Interviewer: What is the target, and where does the binder sit?

Designer: It is an animal 4a-hydroxytetrahydrobiopterin dehydratase. Our 88-residue minibinder covers a helical surface and a neighbouring loop. Structures and outcomes alike come from computation, not laboratory measurement.

Interviewer: The target sequence is: MTISAIWRFTGSANTASHSQKVVMILNEQQRKQLLQPLINKGWKMVEGRDAIRKNLQFKNFSEAFGFMTQVAMCAEKMNHHPEWFNVYNKIEVTLSSHDVNGLSERDVELASYIEKLSN

The starting binder is: SEEERRRKLAELGEELEESGILTPEEKEAYEKAVEAVMESGPEDLGLDDEIIALLYAVKAQNRLVNQYGIPEETAEKVYNAIVEALLQ

Here is the predicted structure of the unmutated complex.
Amino acid sequence: MTISAIWRFTGSANTASHSQKVVMILNEQQRKQLLQPLINKGWKMVEGRDAIRKNLQFKNFSEAFGFMTQVAMCAEKMNHHPEWFNVYNKIEVTLSSHDVNGLSERDVELASYIEKLSN
Amino acid sequence: SEEERRRKLAELGEELEESGILTPEEKEAYEKAVEAVMESGPEDLGLDDEIIALLYAVKAQNRLVNQYGIPEETAEKVYNAIVEALLQ
Repeated sequence: MTISAIWRFTGSANTASHSQKVVMILNEQQRKQLLQPLINKGWKMVEGRDAIRKNLQFKNFSEAFGFMTQVAMCAEKMNHHPEWFNVYNKIEVTLSSHDVNGLSERDVELASYIEKLSN
Repeated sequence: SEEERRRKLAELGEELEESGILTPEEKEAYEKAVEAVMESGPEDLGLDDEIIALLYAVKAQNRLVNQYGIPEETAEKVYNAIVEALLQ
């Protein structure tokens, strides 16, 4: 992430639309095109929930924390945050969209960014 | 690039109106939706072109339906058209 990207994120303000909710649960076509590639990269559906989860492992805590810091900045820009659990160099990330009670394109976007950062 | 995607999406809007898929009012809604998507979209994240195209298509489709009241069938055509235009 470049310095200009950080400033653009800060300057855009972390606001939802002032009108109607514009995020929807992924339909079947979107799941095939957007979600299946993430599943192929190791994301898994959470049992009993419309959510995806991935376990990540880093060399040490500093790298895990640095990864979490980058994800946090993206999450704040998107106003969409993960559920996650960290012990030392291991992170369990779970994504779902609370406002639509399931998976939306925000989950795909954040998961895709996580893939970029961790590969 | 973002600049190239912006141009392609603008050209696509003209094509969709000329072909009759979008009315003039729906084209205006399309232009507003695309602008909003590009301002809030993933250009800053360095994602692959395929993922960016799919995200733009989903985000535009959802805005057209929920914010502008475009019929779902028409918005789906826009989704597919955006994917095609950006991945060629």

Binder loop residue P42 rests against target E109. Would switching to the P42L variant improve our design?

Designer: Yes, it is a predicted improvement. Leucine touches the same glutamate, so the contacts alone don't explain the gain; perhaps losing proline lets the loop settle better. P42L joins the parent sequence.

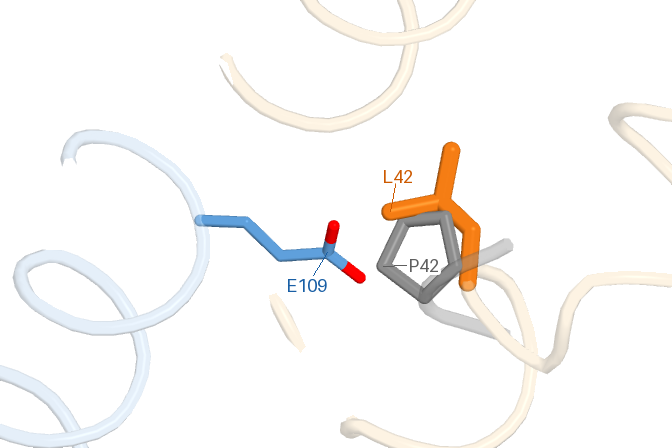
P42L beside target E109, with the old side chain gray, the new one orange and target residues blue. Only one of the repeated predictions is pictured each time, with dashes for its possible hydrogen bonds; the text counts only contacts that most of the models share.

Interviewer: E76, in binder helix 4, only grazes target Q29. Should E76D be avoided?

Designer: Yes, predicted binding drops. Aspartate keeps the charge but makes no lasting target contact, possibly because it is one carbon shorter. E76 stays.

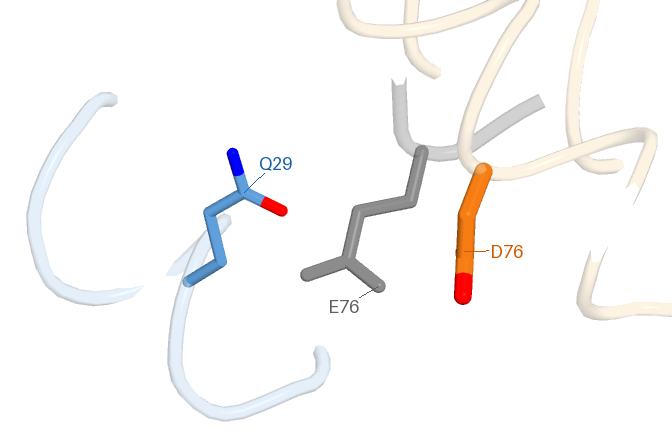
E76D with target Q29.

Interviewer: K59, in binder helix 3, forms salt bridges with target E105 and E109. Which way does K59Q shift affinity?

Designer: Sharply downward, in the prediction. The variant has no reliable placement on the target, probably because neutral glutamine cannot pair with those negative charges.

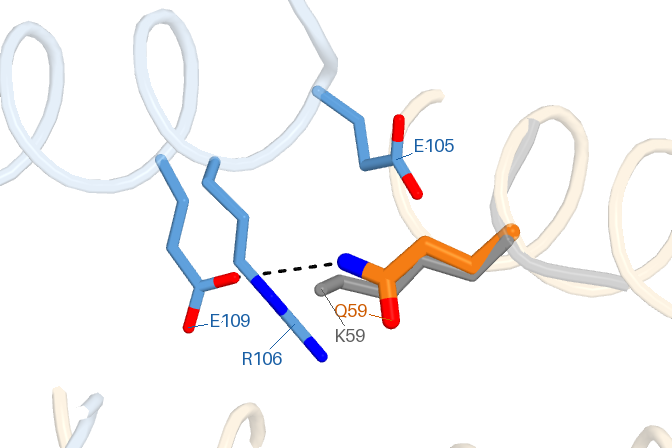
K59Q with target E105, R106 and E109.

Interviewer: Q61, also in helix 3, hydrogen-bonds to target Q30. Would Q61Y improve on the parent sequence?

Designer: No, it is a predicted setback. Tyrosine lies against target M24 instead, and that packing apparently doesn't repay the lost hydrogen bond.

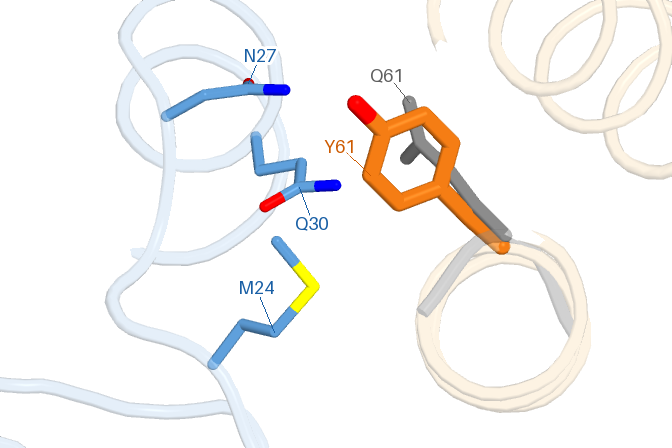
Q61Y with target M24, N27 and Q30.

Interviewer: Further along that helix, N66 touches target K21 and M24 and hydrogen-bonds to the K21 backbone. Should we avoid N66L?

Designer: No, it boosts modelled binding. Leucine gives up the hydrogen bond but lies along target K21, V22, V23 and M24. This largely nonpolar stretch of loop seems to reward a hydrophobic partner. N66L is carried forward with P42L.

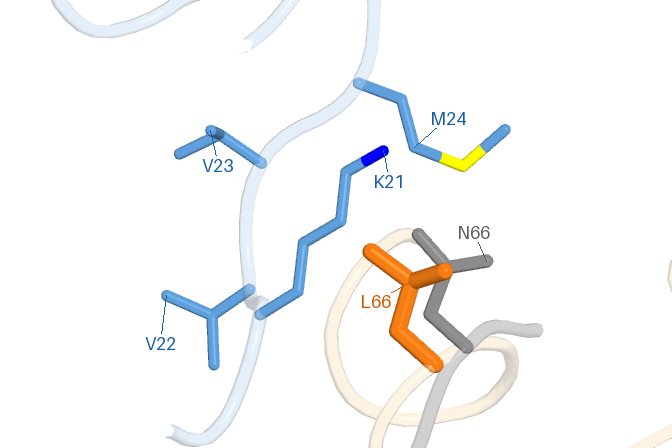
N66L with target K21, V22, V23 and M24.

Interviewer: Binder V58, in helix 3, nestles against target Q30, L34 and E105. Predict the direction for V58N.

Designer: Downward; affinity likely drops a long way. Asparagine hydrogen-bonds to Q30 and still touches the other two, but stripping water from its amide may cost more than the bond returns.

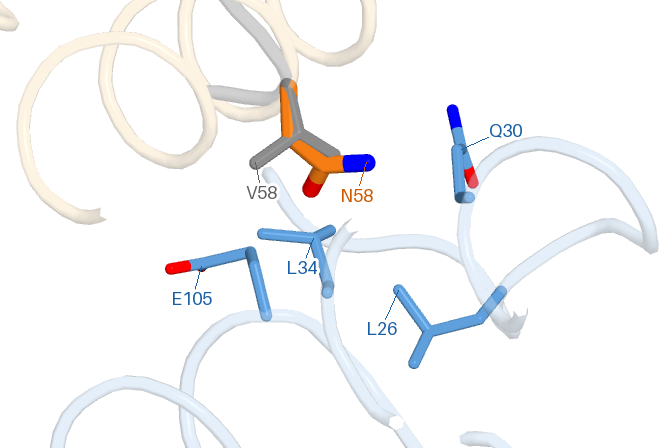
V58N with target L26, Q30, L34 and E105.

Interviewer: Binder Q67, in helix 3, contacts target Q20. Would the Q67L variant be a step up?

Designer: No, it is predicted to be a lateral change. Leucine meets target V22 instead, while binder L66 loses touch with target K21. Gains and losses may cancel, and the parent sequence keeps Q67.

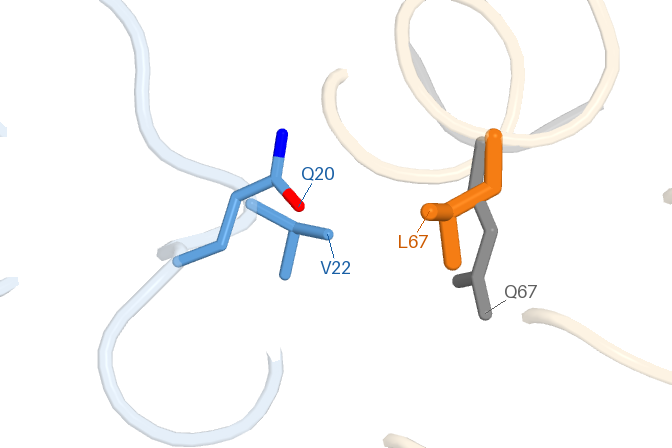
Q67L with target Q20 and V22.

Interviewer: Back at binder K59, which bridges target E105 and E109, should K59R be avoided?

Designer: Not necessarily; predicted binding is about the same. Arginine preserves both salt bridges, suggesting that positive charge on a long side chain is what counts. Binder L55 gains contact with target E105, while binder V58 loses target L34. Lysine stays.

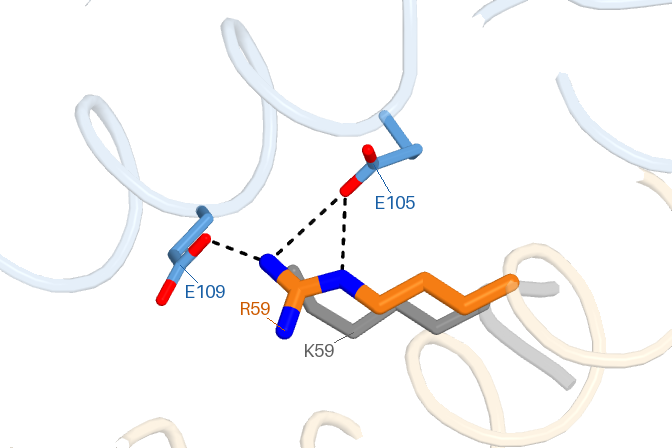
K59R with target E105 and E109.

Interviewer: Binder loop residue L45 sits against target C74, E109 and Y113. Where does L45F send affinity?

Designer: Steeply downward, by the computation. Phenylalanine has the same neighbours, but binder V58 loses contact with target L34. The larger ring may fit poorly and disturb packing further along the interface.

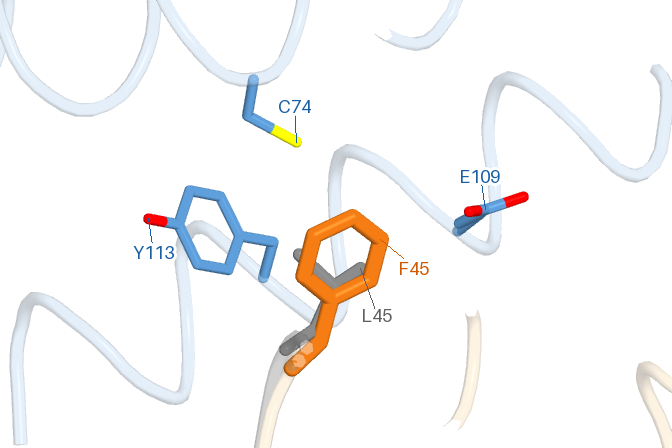
L45F with target C74, E109 and Y113.

Interviewer: K59N replaces the binder lysine paired with target E105 and E109. Would that variant serve us better?

Designer: No, a large setback is predicted, and no dependable bound arrangement emerges. Asparagine is short and uncharged, so it presumably leaves both glutamates without their partner.

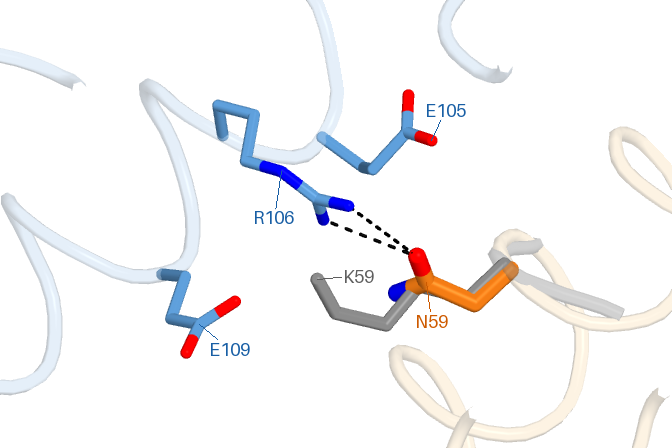
K59N with target E105, R106 and E109.

Interviewer: L55, in binder helix 3, contacts target L34, V108 and E109. Is L55F a replacement to avoid?

Designer: Yes, modelled binding falls heavily. Phenylalanine touches the same residues, so the contacts offer no explanation. Its broad, flat ring may suit the space less well than branched leucine.

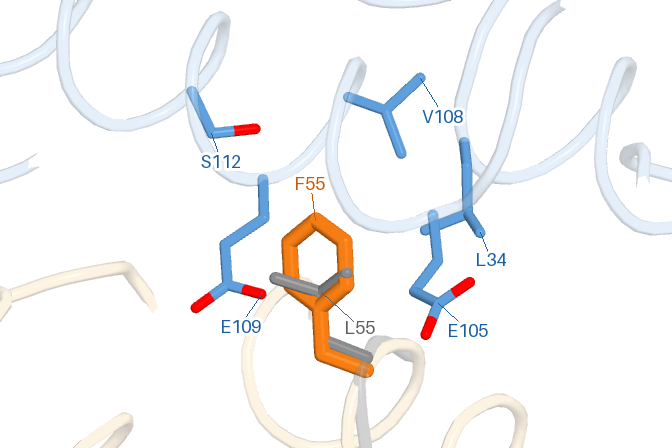
L55F with target L34, V108 and E109 and their neighbours.

Interviewer: Take that same leucine, against target L34, V108 and E109. Which way does L55K move affinity?

Designer: Far downward, in the prediction, leaving the binder's position uncertain. Although E109 is close, burying a charge beside nonpolar L34 and V108 is probably too costly.

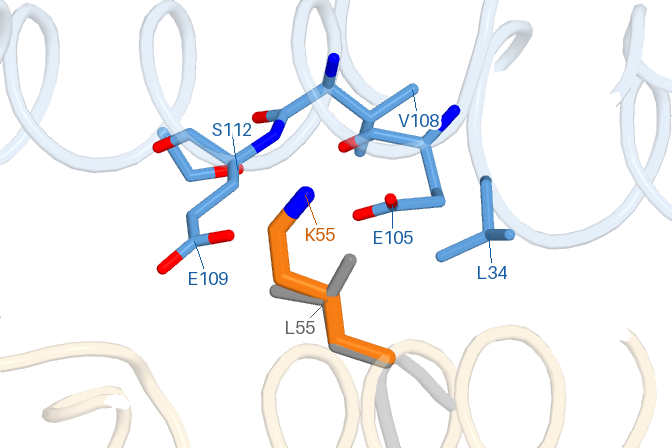
L55K laid onto the parent's pose, with target residues including L34, V108 and E109.

Interviewer: Next door in the binder, L54 leans on target Q33 and L34. Would trading the parent sequence for L54Y help?

Designer: No, it is a major predicted setback. Tyrosine retains both contacts, leaving the cause unclear. Its extra bulk or its hydroxyl may be hard to accommodate.

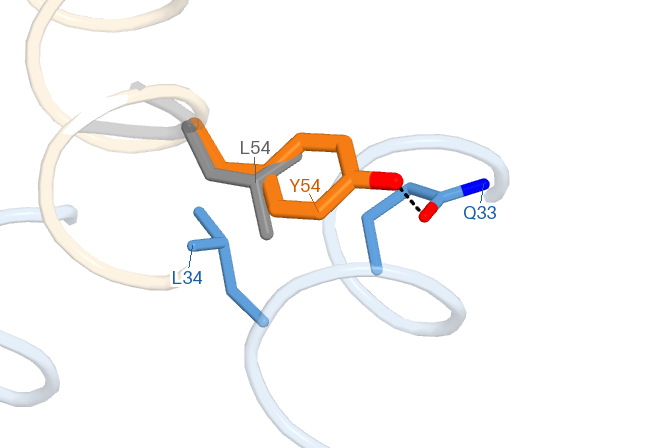
L54Y with target Q33 and L34, the parent laid onto the variant's pose.

Interviewer: Binder L66 spans the target loop from K21 to M24. Should we steer clear of L66F?

Designer: Yes, expected binding drops sharply. Phenylalanine keeps target V22 and M24 but loses K21 and V23. Being hydrophobic seems insufficient here; leucine's shape probably follows the loop more closely.

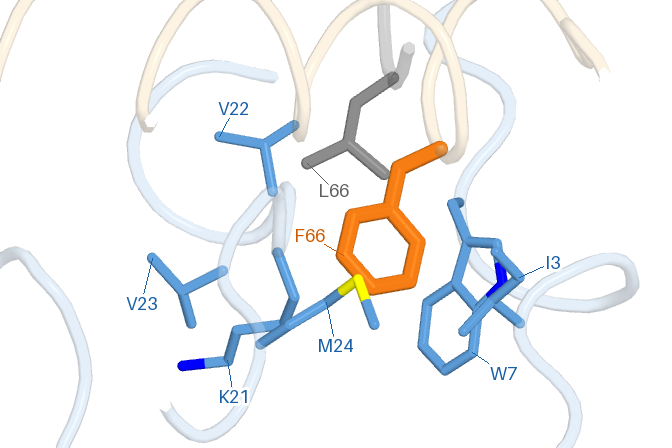
L66F with target I3, W7 and K21 through M24.

Interviewer: What direction do you predict for K59H, at the binder's salt bridges to target E105 and E109?

Designer: Downward; affinity likely falls greatly, and the complex cannot be modelled with confidence. Histidine is shorter than lysine or arginine and mostly uncharged at neutral pH, so it probably cannot sustain the bridges.

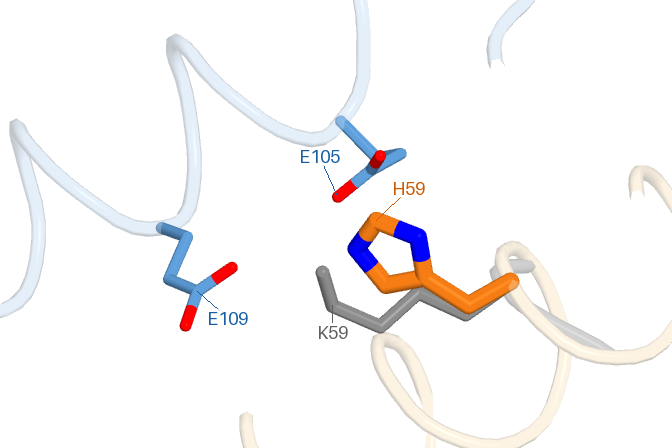
K59H laid onto the parent's pose, with target E105 and E109.

Interviewer: Binder V58 sits among target Q30, L34 and E105. Would V58Y be an upgrade?

Designer: No, the prediction is a severe setback, with no convincing way to dock. Tyrosine is probably too large. Together with V58N, this suggests a space suited to something both small and nonpolar.

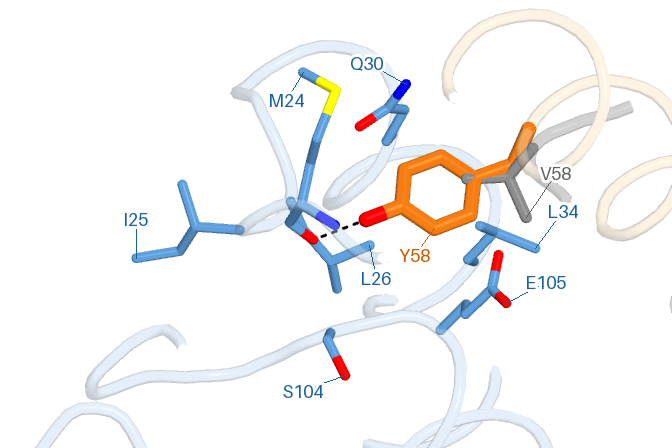
V58Y with target Q30, L34 and E105 and surrounding residues.

Interviewer: Returning to binder L66 and its contacts with target K21 through M24, should L66E be avoided?

Designer: Yes, computed binding weakens. Glutamate holds on to M24 alone, likely because its charge is a poor match for the loop's valines.

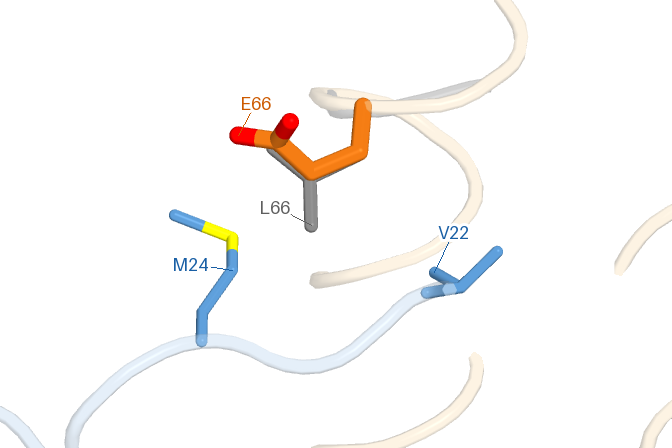
L66E with target V22 and M24, the parent laid onto the variant's pose.

Interviewer: Y79, in binder helix 4, lies against target Q30 and Q33 and hydrogen-bonds to Q33. How does Y79E shift affinity?

Designer: Strongly downward, as modelled. Glutamate hydrogen-bonds to target Q30, but the binder shifts: its Q61 loses the bond to Q30, and its V58 parts from target L34. The tyrosine may help hold the binder in position.

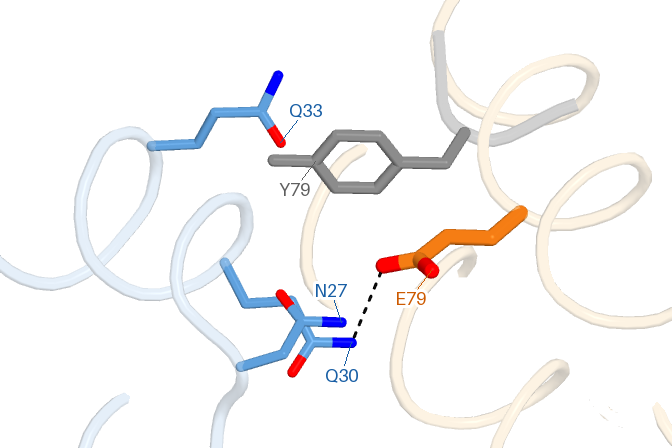
Y79E with target N27, Q30 and Q33.

Interviewer: Which design comes out best overall?

Designer: The variant carrying P42L and N66L, which has a confidently modelled interface and is predicted to bind far better than the start. Its sequence is: SEEERRRKLAELGEELEESGILTPEEKEAYEKAVEAVMESGLEDLGLDDEIIALLYAVKAQNRLVLQYGIPEETAEKVYNAIVEALLQ

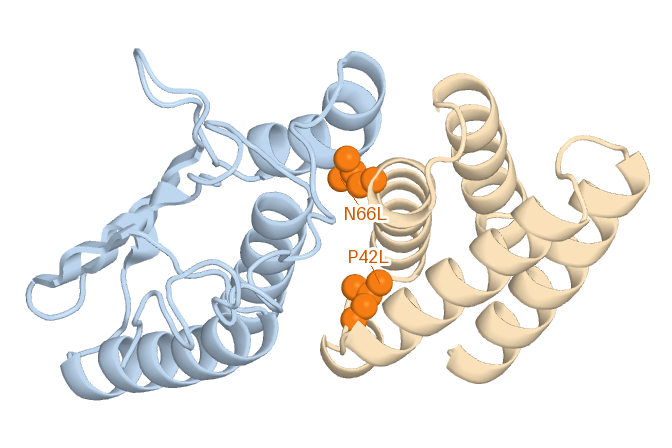
The final complex, with the target pale blue, the binder pale orange and the side chains changed by P42L and N66L as orange spheres.

Interviewer: So what does this target want from a binder?

Designer: The predictions favor closely fitting nonpolar side chains around a positive charge. Binder position 59 needs lysine or arginine, facing target E105 and E109. Valine at 58 and leucines at 45, 54 and 55 supply packing against the target's helices. Leucine is also preferred at 42, and at 66, where it lines the target's loop. Binder Q61 and Y79 are worth keeping, apparently for their interactions with target Q30 and Q33, and glutamate beats aspartate at 76. Position 67 accepts glutamine or leucine.

The predictions argue against losing the charge at 59, putting aromatic rings at 45, 54, 55, 58 or 66, and adding polar or charged groups at 55, 58 or 66. Touching the same target residues is no guarantee: size and shape appear to matter as well as chemistry.